Designing a minibinder against a Gracilibacillus methyl-accepting chemotaxis protein

The starting design is a 91-residue minibinder that lays its fourth helix along a helical face of the target, a methyl-accepting chemotaxis protein from Gracilibacillus. All structures and binding effects here are computed, not measured, and may be mistaken.

Target sequence: MEKQYEIMQQALVLAETLQEGILHIQTELNQSNFSNTMYLFEDVVHAFSSIESANKQLNESVISEELFEQTDKVKKAIELVVNQYELGNKGKVQEILQFNLLPAIKRWRTTMEQSFHPFILN

Starting design: MERLREVILRYLREEYGLDDEEAEEIYEDFEEILAEQGIDGEDEDLIDKIVEFFENGDVDDDYVYFLAWFLYLRLKLIVLRRRERRRQRRR

A model of the two together, with the target as the first chain:
């Protein structure tokens, strides 16, 4: 079984899934379900961390400096959201999700797709 | 696969308070995700490890841990999206 090929495919699928999790949190926040969204956000963070750890098992030829940079940007945006959850600031959580975290995740996913594409095709 | 099905149904009933009928409906949706991942029960070791993750929150196999997070998050989103739709049925 080609372990690296499976890691790359699964990382892309899980990254899409955690983005869907963020979108669901946005929907819940629009409906005043602030405290319940923190549990899903924690699961999203765990999923992101599992992708980061799995990507470290990949060859250095697959992992680009740009992917490392985009991964770091997602981590920093996560920290901003965590800080506002701790303060109980729903409006700031909504703002950071919309303008910082979700865009960072989309760029990170695009970078991962571009980095993995040459290896997944063949 | 029967053991995984039993564990998932128990998880749904205990974690979300679902009755048997609701849990079965959600499991039916989840089966499509299992099929997409090629999980059909032929690999009993894989099934045992996925069950271990759902029962204990961890498993001693790095790849299965990664796959199980995907399955767990997908299952959770199925439940949460169904609850959202029920709330949004108001006009």

Near one end of the helix, binder Phe66 sits in a largely nonpolar pocket lined by target Ile7, Gln10, Ala11, Leu14, Ser50, Ile51 and Ala54. In the middle, binder Trp69, Tyr72, Leu73 and Lys76 gather around target Asp43. Farther along, binder Arg81 and Arg87 form salt bridges with target Glu20 and Glu28. Every mutation is made in the binder, on the best design so far, called the parent.

Design 1. Problem: What does Q37E, which adds a negative charge to helix 2, do to predicted binding? Solution: The calculation disfavors it, and the parent stays. Gln37 only grazes target Gln10, and the glutamate does the same, so the contacts leave the loss unexplained.

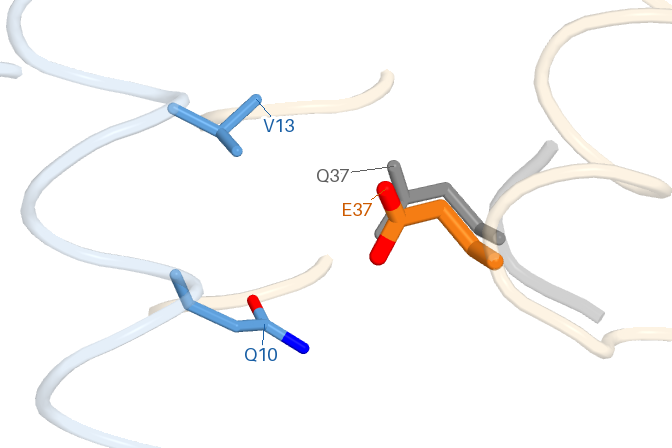
Q37E beside target Gln10 and Val13, with the old side chain gray, the new one orange and target residues blue. Only one of the repeated predictions is pictured each time, with dashes for its possible hydrogen bonds; the text counts only contacts that most of the models share.

Design 2. Problem: How does an acid fare in place of an aromatic ring in helix 4, with Y72E? Solution: It is strongly disfavored and is dropped. Tyr72 packs against target Asp43 and hydrogen-bonds to it, whereas the mutant cannot be placed on the target with confidence. A likely reason is that glutamate removes the ring and brings one carboxylate up to another.

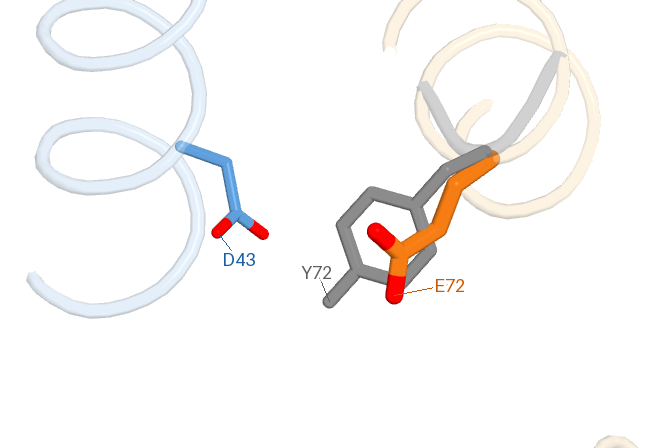
Y72E, laid onto the parent's pose, beside target Asp43.

Design 3. Problem: What follows from pairing R74K with R87I, both in helix 4? Solution: The calculation disfavors the pair, leaving the parent in place. Lys74 keeps the arginine's packing on target Thr17 and adds a salt bridge to Glu20. Ile87 makes no lasting contact, where Arg87 has a salt bridge to target Glu28 and a hydrogen bond to Gln31. That loss may outweigh the new bridge, though neither mutation is tested alone.

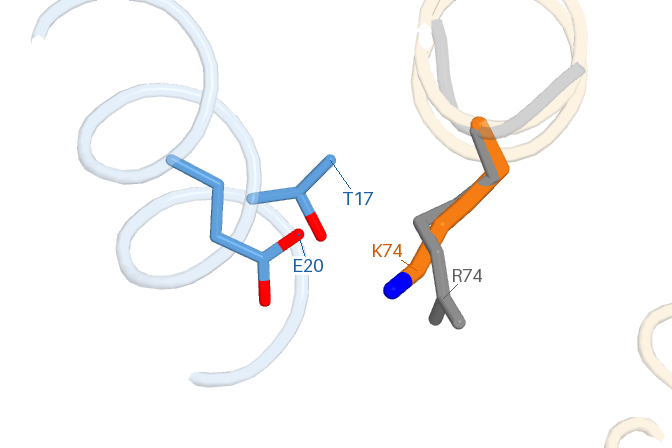
R74K with target Thr17 and Glu20.

Design 4. Problem: D62T removes an acid near the start of helix 4, and L80E adds one farther along. What is the net result? Solution: This design is favored and becomes the parent. Asp62 only brushes target Gln57, while Thr62 packs on Ile7, a nonpolar neighbor suited to its methyl group. Glu80 keeps the leucine's contact with target His24, but loses Leu40 and lies near the like charge of Glu28.

Elsewhere, binder Tyr63 and Leu67 gain target Gln10 and Trp69 gains Ala47, while Phe70 loses Leu14 and Leu77 loses Gly21. The threonine looks the more helpful change, but the two cannot be separated here.

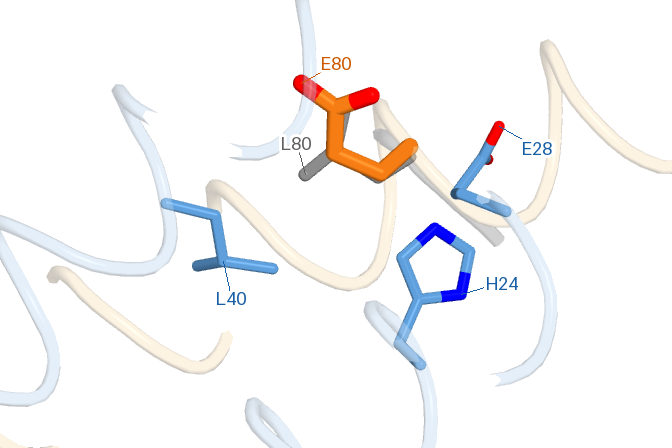
L80E with target His24, Glu28 and Leu40.

Design 5. Problem: What happens with an aromatic ring in helix 2, through Q37F? Solution: The calculation disfavors it, so Gln37 remains. The ring packs on target Val13, in place of the glutamine's faint touch on Gln10. Binder Arg74 gains a salt bridge to target Glu20, but Leu73 loses Leu18. A new contact at the edge may be poor payment for one lost in the center.

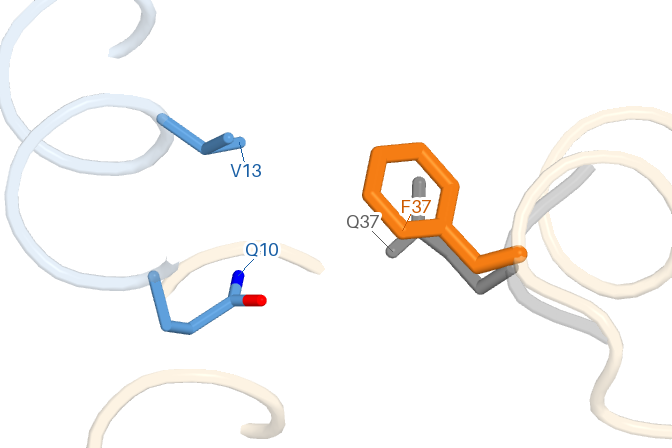
Q37F near target Gln10 and Val13.

Design 6. Problem: How does W69M, a flexible chain for a bulky ring in helix 4, compare? Solution: Methionine is favored, giving a new parent. Trp69 packs on target Leu14, Asp43, His46 and Ala47, and Met69 keeps only Leu14 and Ala47. The slimmer side chain plausibly fits this nonpolar spot without crowding its polar neighbors.

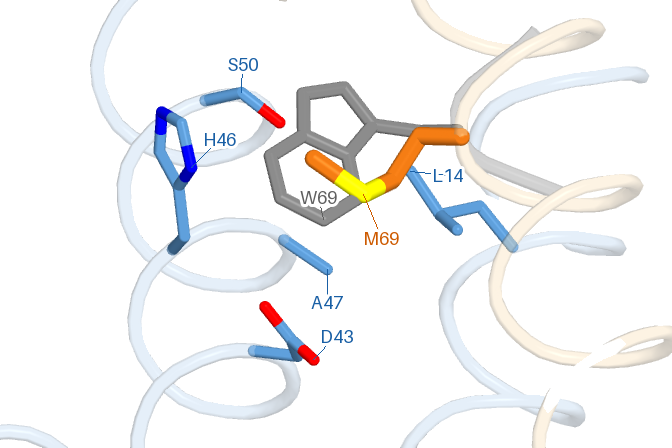
W69M among target Leu14, Asp43, His46, Ala47 and Ser50.

Design 7. Problem: What if two leucines in helix 4 become aromatic, with L73F and L77Y? Solution: The pair is strongly disfavored and goes no further. In the parent, Leu73 packs on target Thr17, Leu18 and Asp43, and Leu77 on His24. The mutant yields no reliable bound arrangement. The rings may be too bulky for the helix to settle, although either could be responsible.

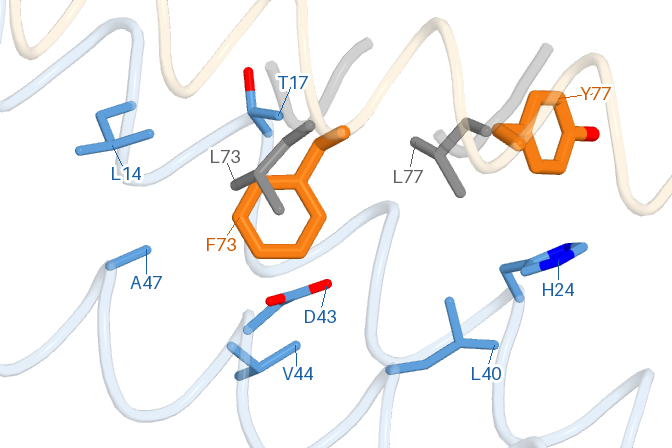
L73F and L77Y with target Leu14, Thr17, His24, Leu40, Asp43, Val44 and Ala47.

Design 8. Problem: How do F70Y and Y72N, which add a hydroxyl and remove a ring, work together? Solution: The calculation disfavors them, and neither is kept. Tyr70 packs on target Val13 and Thr17 just as phenylalanine does. Asn72 preserves the hydrogen bond to target Asp43 but loses the packing. This suggests that the Tyr72 ring matters, though the added hydroxyl at 70 could also carry a cost.

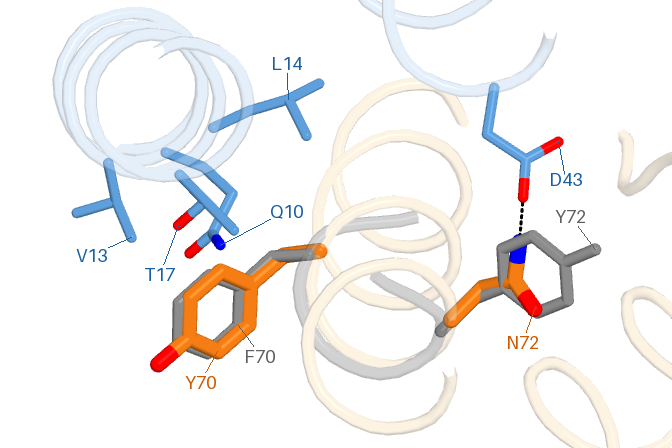
F70Y and Y72N with target Gln10, Val13, Leu14, Thr17 and Asp43.

Design 9. Problem: What is the effect of removing a hydroxyl early in helix 4, with Y63F? Solution: The calculation has no real preference, so the parent stands. Both rings pack on target Glu6, Ile7 and Gln10, which implies that the hydroxyl contributes little.

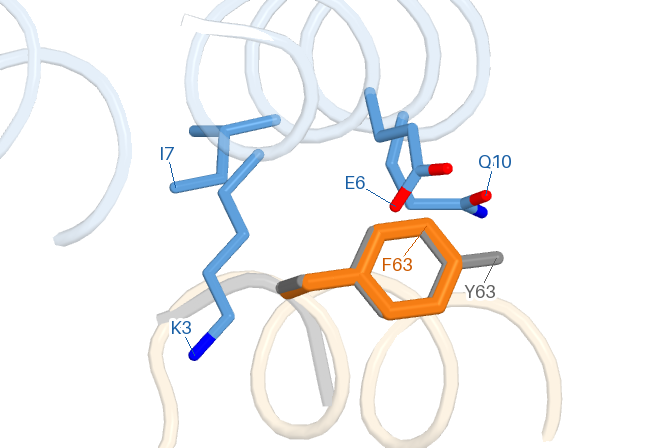
Y63F with target Lys3, Glu6, Ile7 and Gln10.

Design 10. Problem: What comes of exchanging an acid for a nonpolar chain, with E80M? Solution: The result is about even, and Glu80 stays. Met80 keeps target His24, regains Leu40 and removes the like charge near Glu28. These apparent benefits bring no clear gain, so this position seems tolerant.

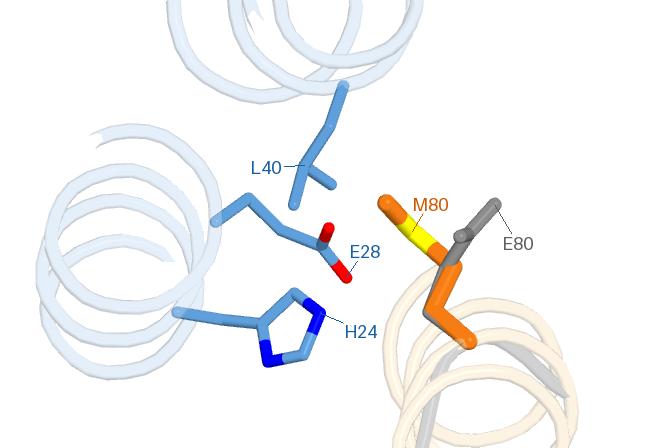
E80M with target His24, Glu28 and Leu40.

Design 11. Problem: How does a polar amide do in place of a ring, with F66Q? Solution: It is disfavored, and the parent is retained. Of the pocket around Phe66, glutamine reaches only target Gln10 and Ala54. Binder Thr62 gains target Ala54 and a hydrogen bond to Gln57, but Tyr63 loses Ile7, Leu73 loses Asp43 and Glu84 loses Gln31. An amide is probably a poor match for such a nonpolar lining.

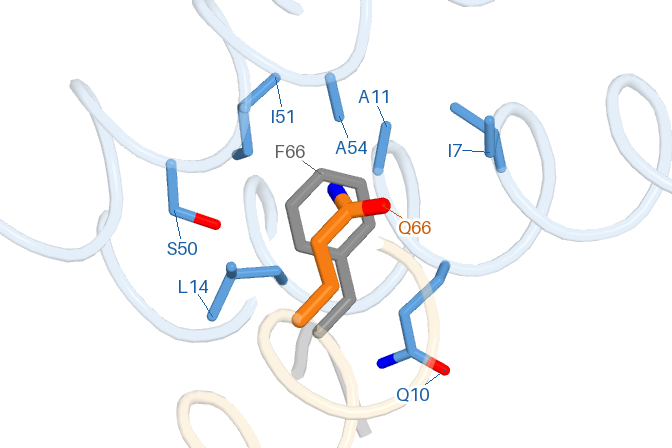
F66Q among target Ile7, Gln10, Ala11, Leu14, Ser50, Ile51 and Ala54.

Design 12. Problem: What does moving a side-chain branch toward the backbone do, in L73I? Solution: It is neither favored nor disfavored, and leucine is kept. Ile73 holds target Thr17 and Asp43 but loses Leu18, while binder Met69 picks up Asp43. An aliphatic side chain of the same size appears to serve about equally well.

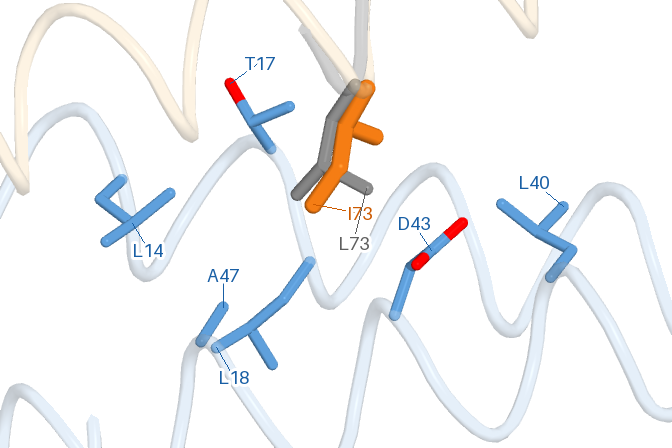
L73I with target Leu14, Thr17, Leu18, Leu40, Asp43 and Ala47.

Design 13. Problem: What about an aliphatic side chain in place of a ring, with F66L? Solution: The calculation favors it, and it becomes the parent. Leu66 gives up target Ile7 and Leu14 but retains Gln10, Ala11, Ser50, Ile51 and Ala54. Binder Thr62 again gains target Ala54 and Gln57, while Tyr63 loses Ile7 and Leu73 loses Asp43.

Those shifts also accompany F66Q, so they cannot alone explain the gain. Leucine probably lets the helix settle while still filling the pocket with nonpolar surface.

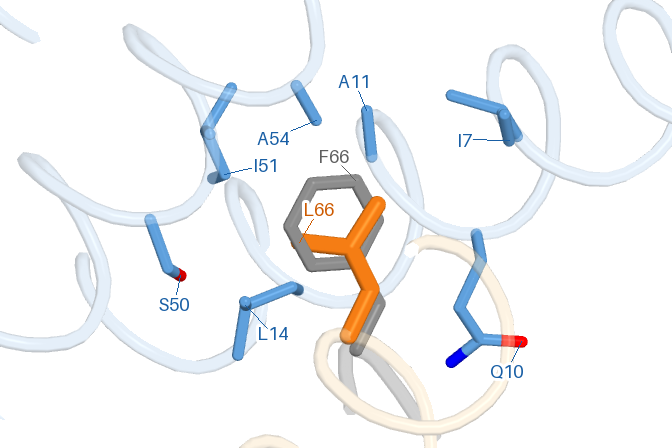
F66L among target Ile7, Gln10, Ala11, Leu14, Ser50, Ile51 and Ala54.

Design 14. Problem: How does Y63F behave in this new parent? Solution: The calculation rates the two about equally, and tyrosine stays. Either ring packs on target Glu6 and Gln10, so the hydroxyl again seems dispensable.

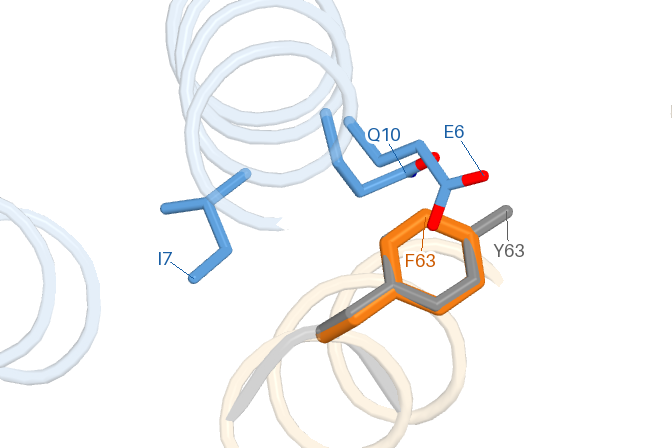
Y63F with target Glu6, Ile7 and Gln10.

Design 15. Problem: What if Y63F is joined by F70V, a much smaller side chain? Solution: No clear preference emerges, and the parent is unchanged. Phe63 keeps the tyrosine's contacts, while Val70 keeps target Val13 and trades Thr17 for Leu14. Binder Tyr72 gains a hydrogen bond to target Asp43, Leu73 regains Asp43 and Leu77 regains Gly21. These may offset the lost ring.

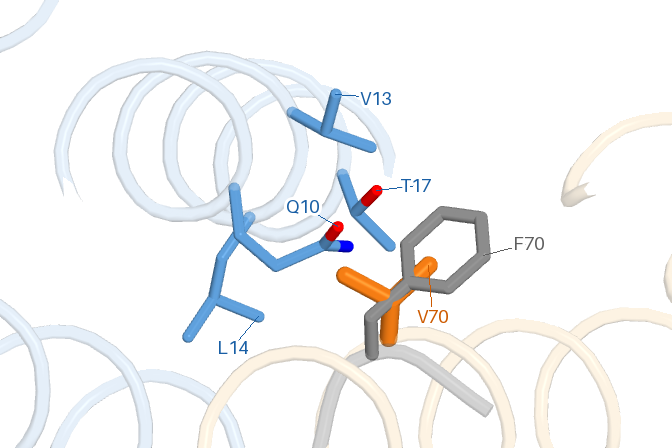
F70V, from the double mutant, with target Gln10, Val13, Leu14 and Thr17.

Design 16. Problem: What does F70V do by itself? Solution: It too comes out about level and is not adopted. Valine again holds target Val13 and swaps Thr17 for Leu14, and binder Tyr72 and Leu73 make the same gains at target Asp43. Binder Gln37 also hydrogen-bonds to target Gln10. Position 70 apparently does not need a ring.

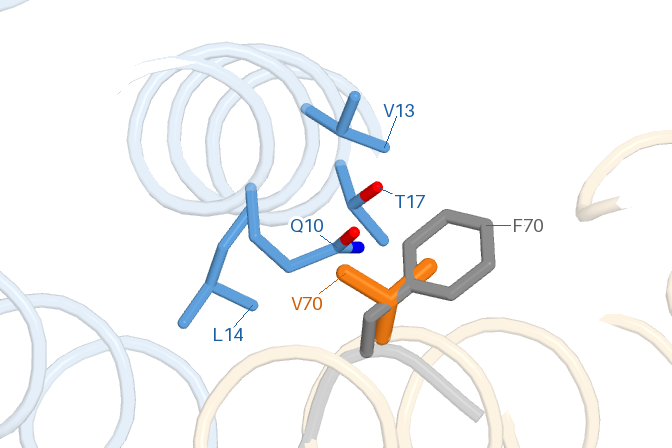
F70V alone, with target Gln10, Val13, Leu14 and Thr17.

The best overall is design 13, carrying D62T, F66L, W69M and L80E. The calculation strongly favors it over the starting design and models its interface with confidence.

Final design: MERLREVILRYLREEYGLDDEEAEEIYEDFEEILAEQGIDGEDEDLIDKIVEFFENGDVDDTYVYLLAMFLYLRLKLIVERRRERRRQRRR

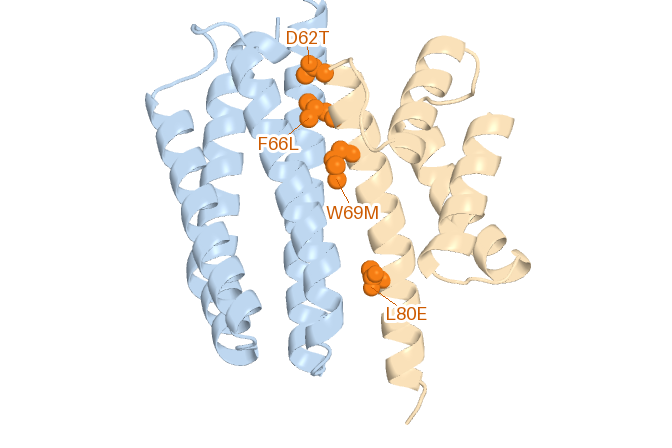
The final complex, with the target pale blue, the binder pale orange and side chains that differ from the start as orange spheres.

What does this target want? The predictions favor a helix with medium-sized nonpolar side chains at its core: Leu66 against target Ala11, Ile51 and Ala54, Met69 against Leu14 and Ala47, and leucine or isoleucine at 73 against Thr17. Around these, they support keeping Thr62 by target Ile7 and Gln57, Tyr72 and Lys76 at Asp43, and Arg87 opposite Glu28, though only Tyr72 is changed on its own.

There is latitude for tyrosine or phenylalanine at binder position 63, phenylalanine or valine at 70, and glutamate or methionine at 80. The predictions argue against an acid at 72, glutamine at 66, rings at 73 and 77 together, and glutamate or phenylalanine at 37. At 66 and 69, they favor a smaller nonpolar side chain over a larger one that touches more of the target.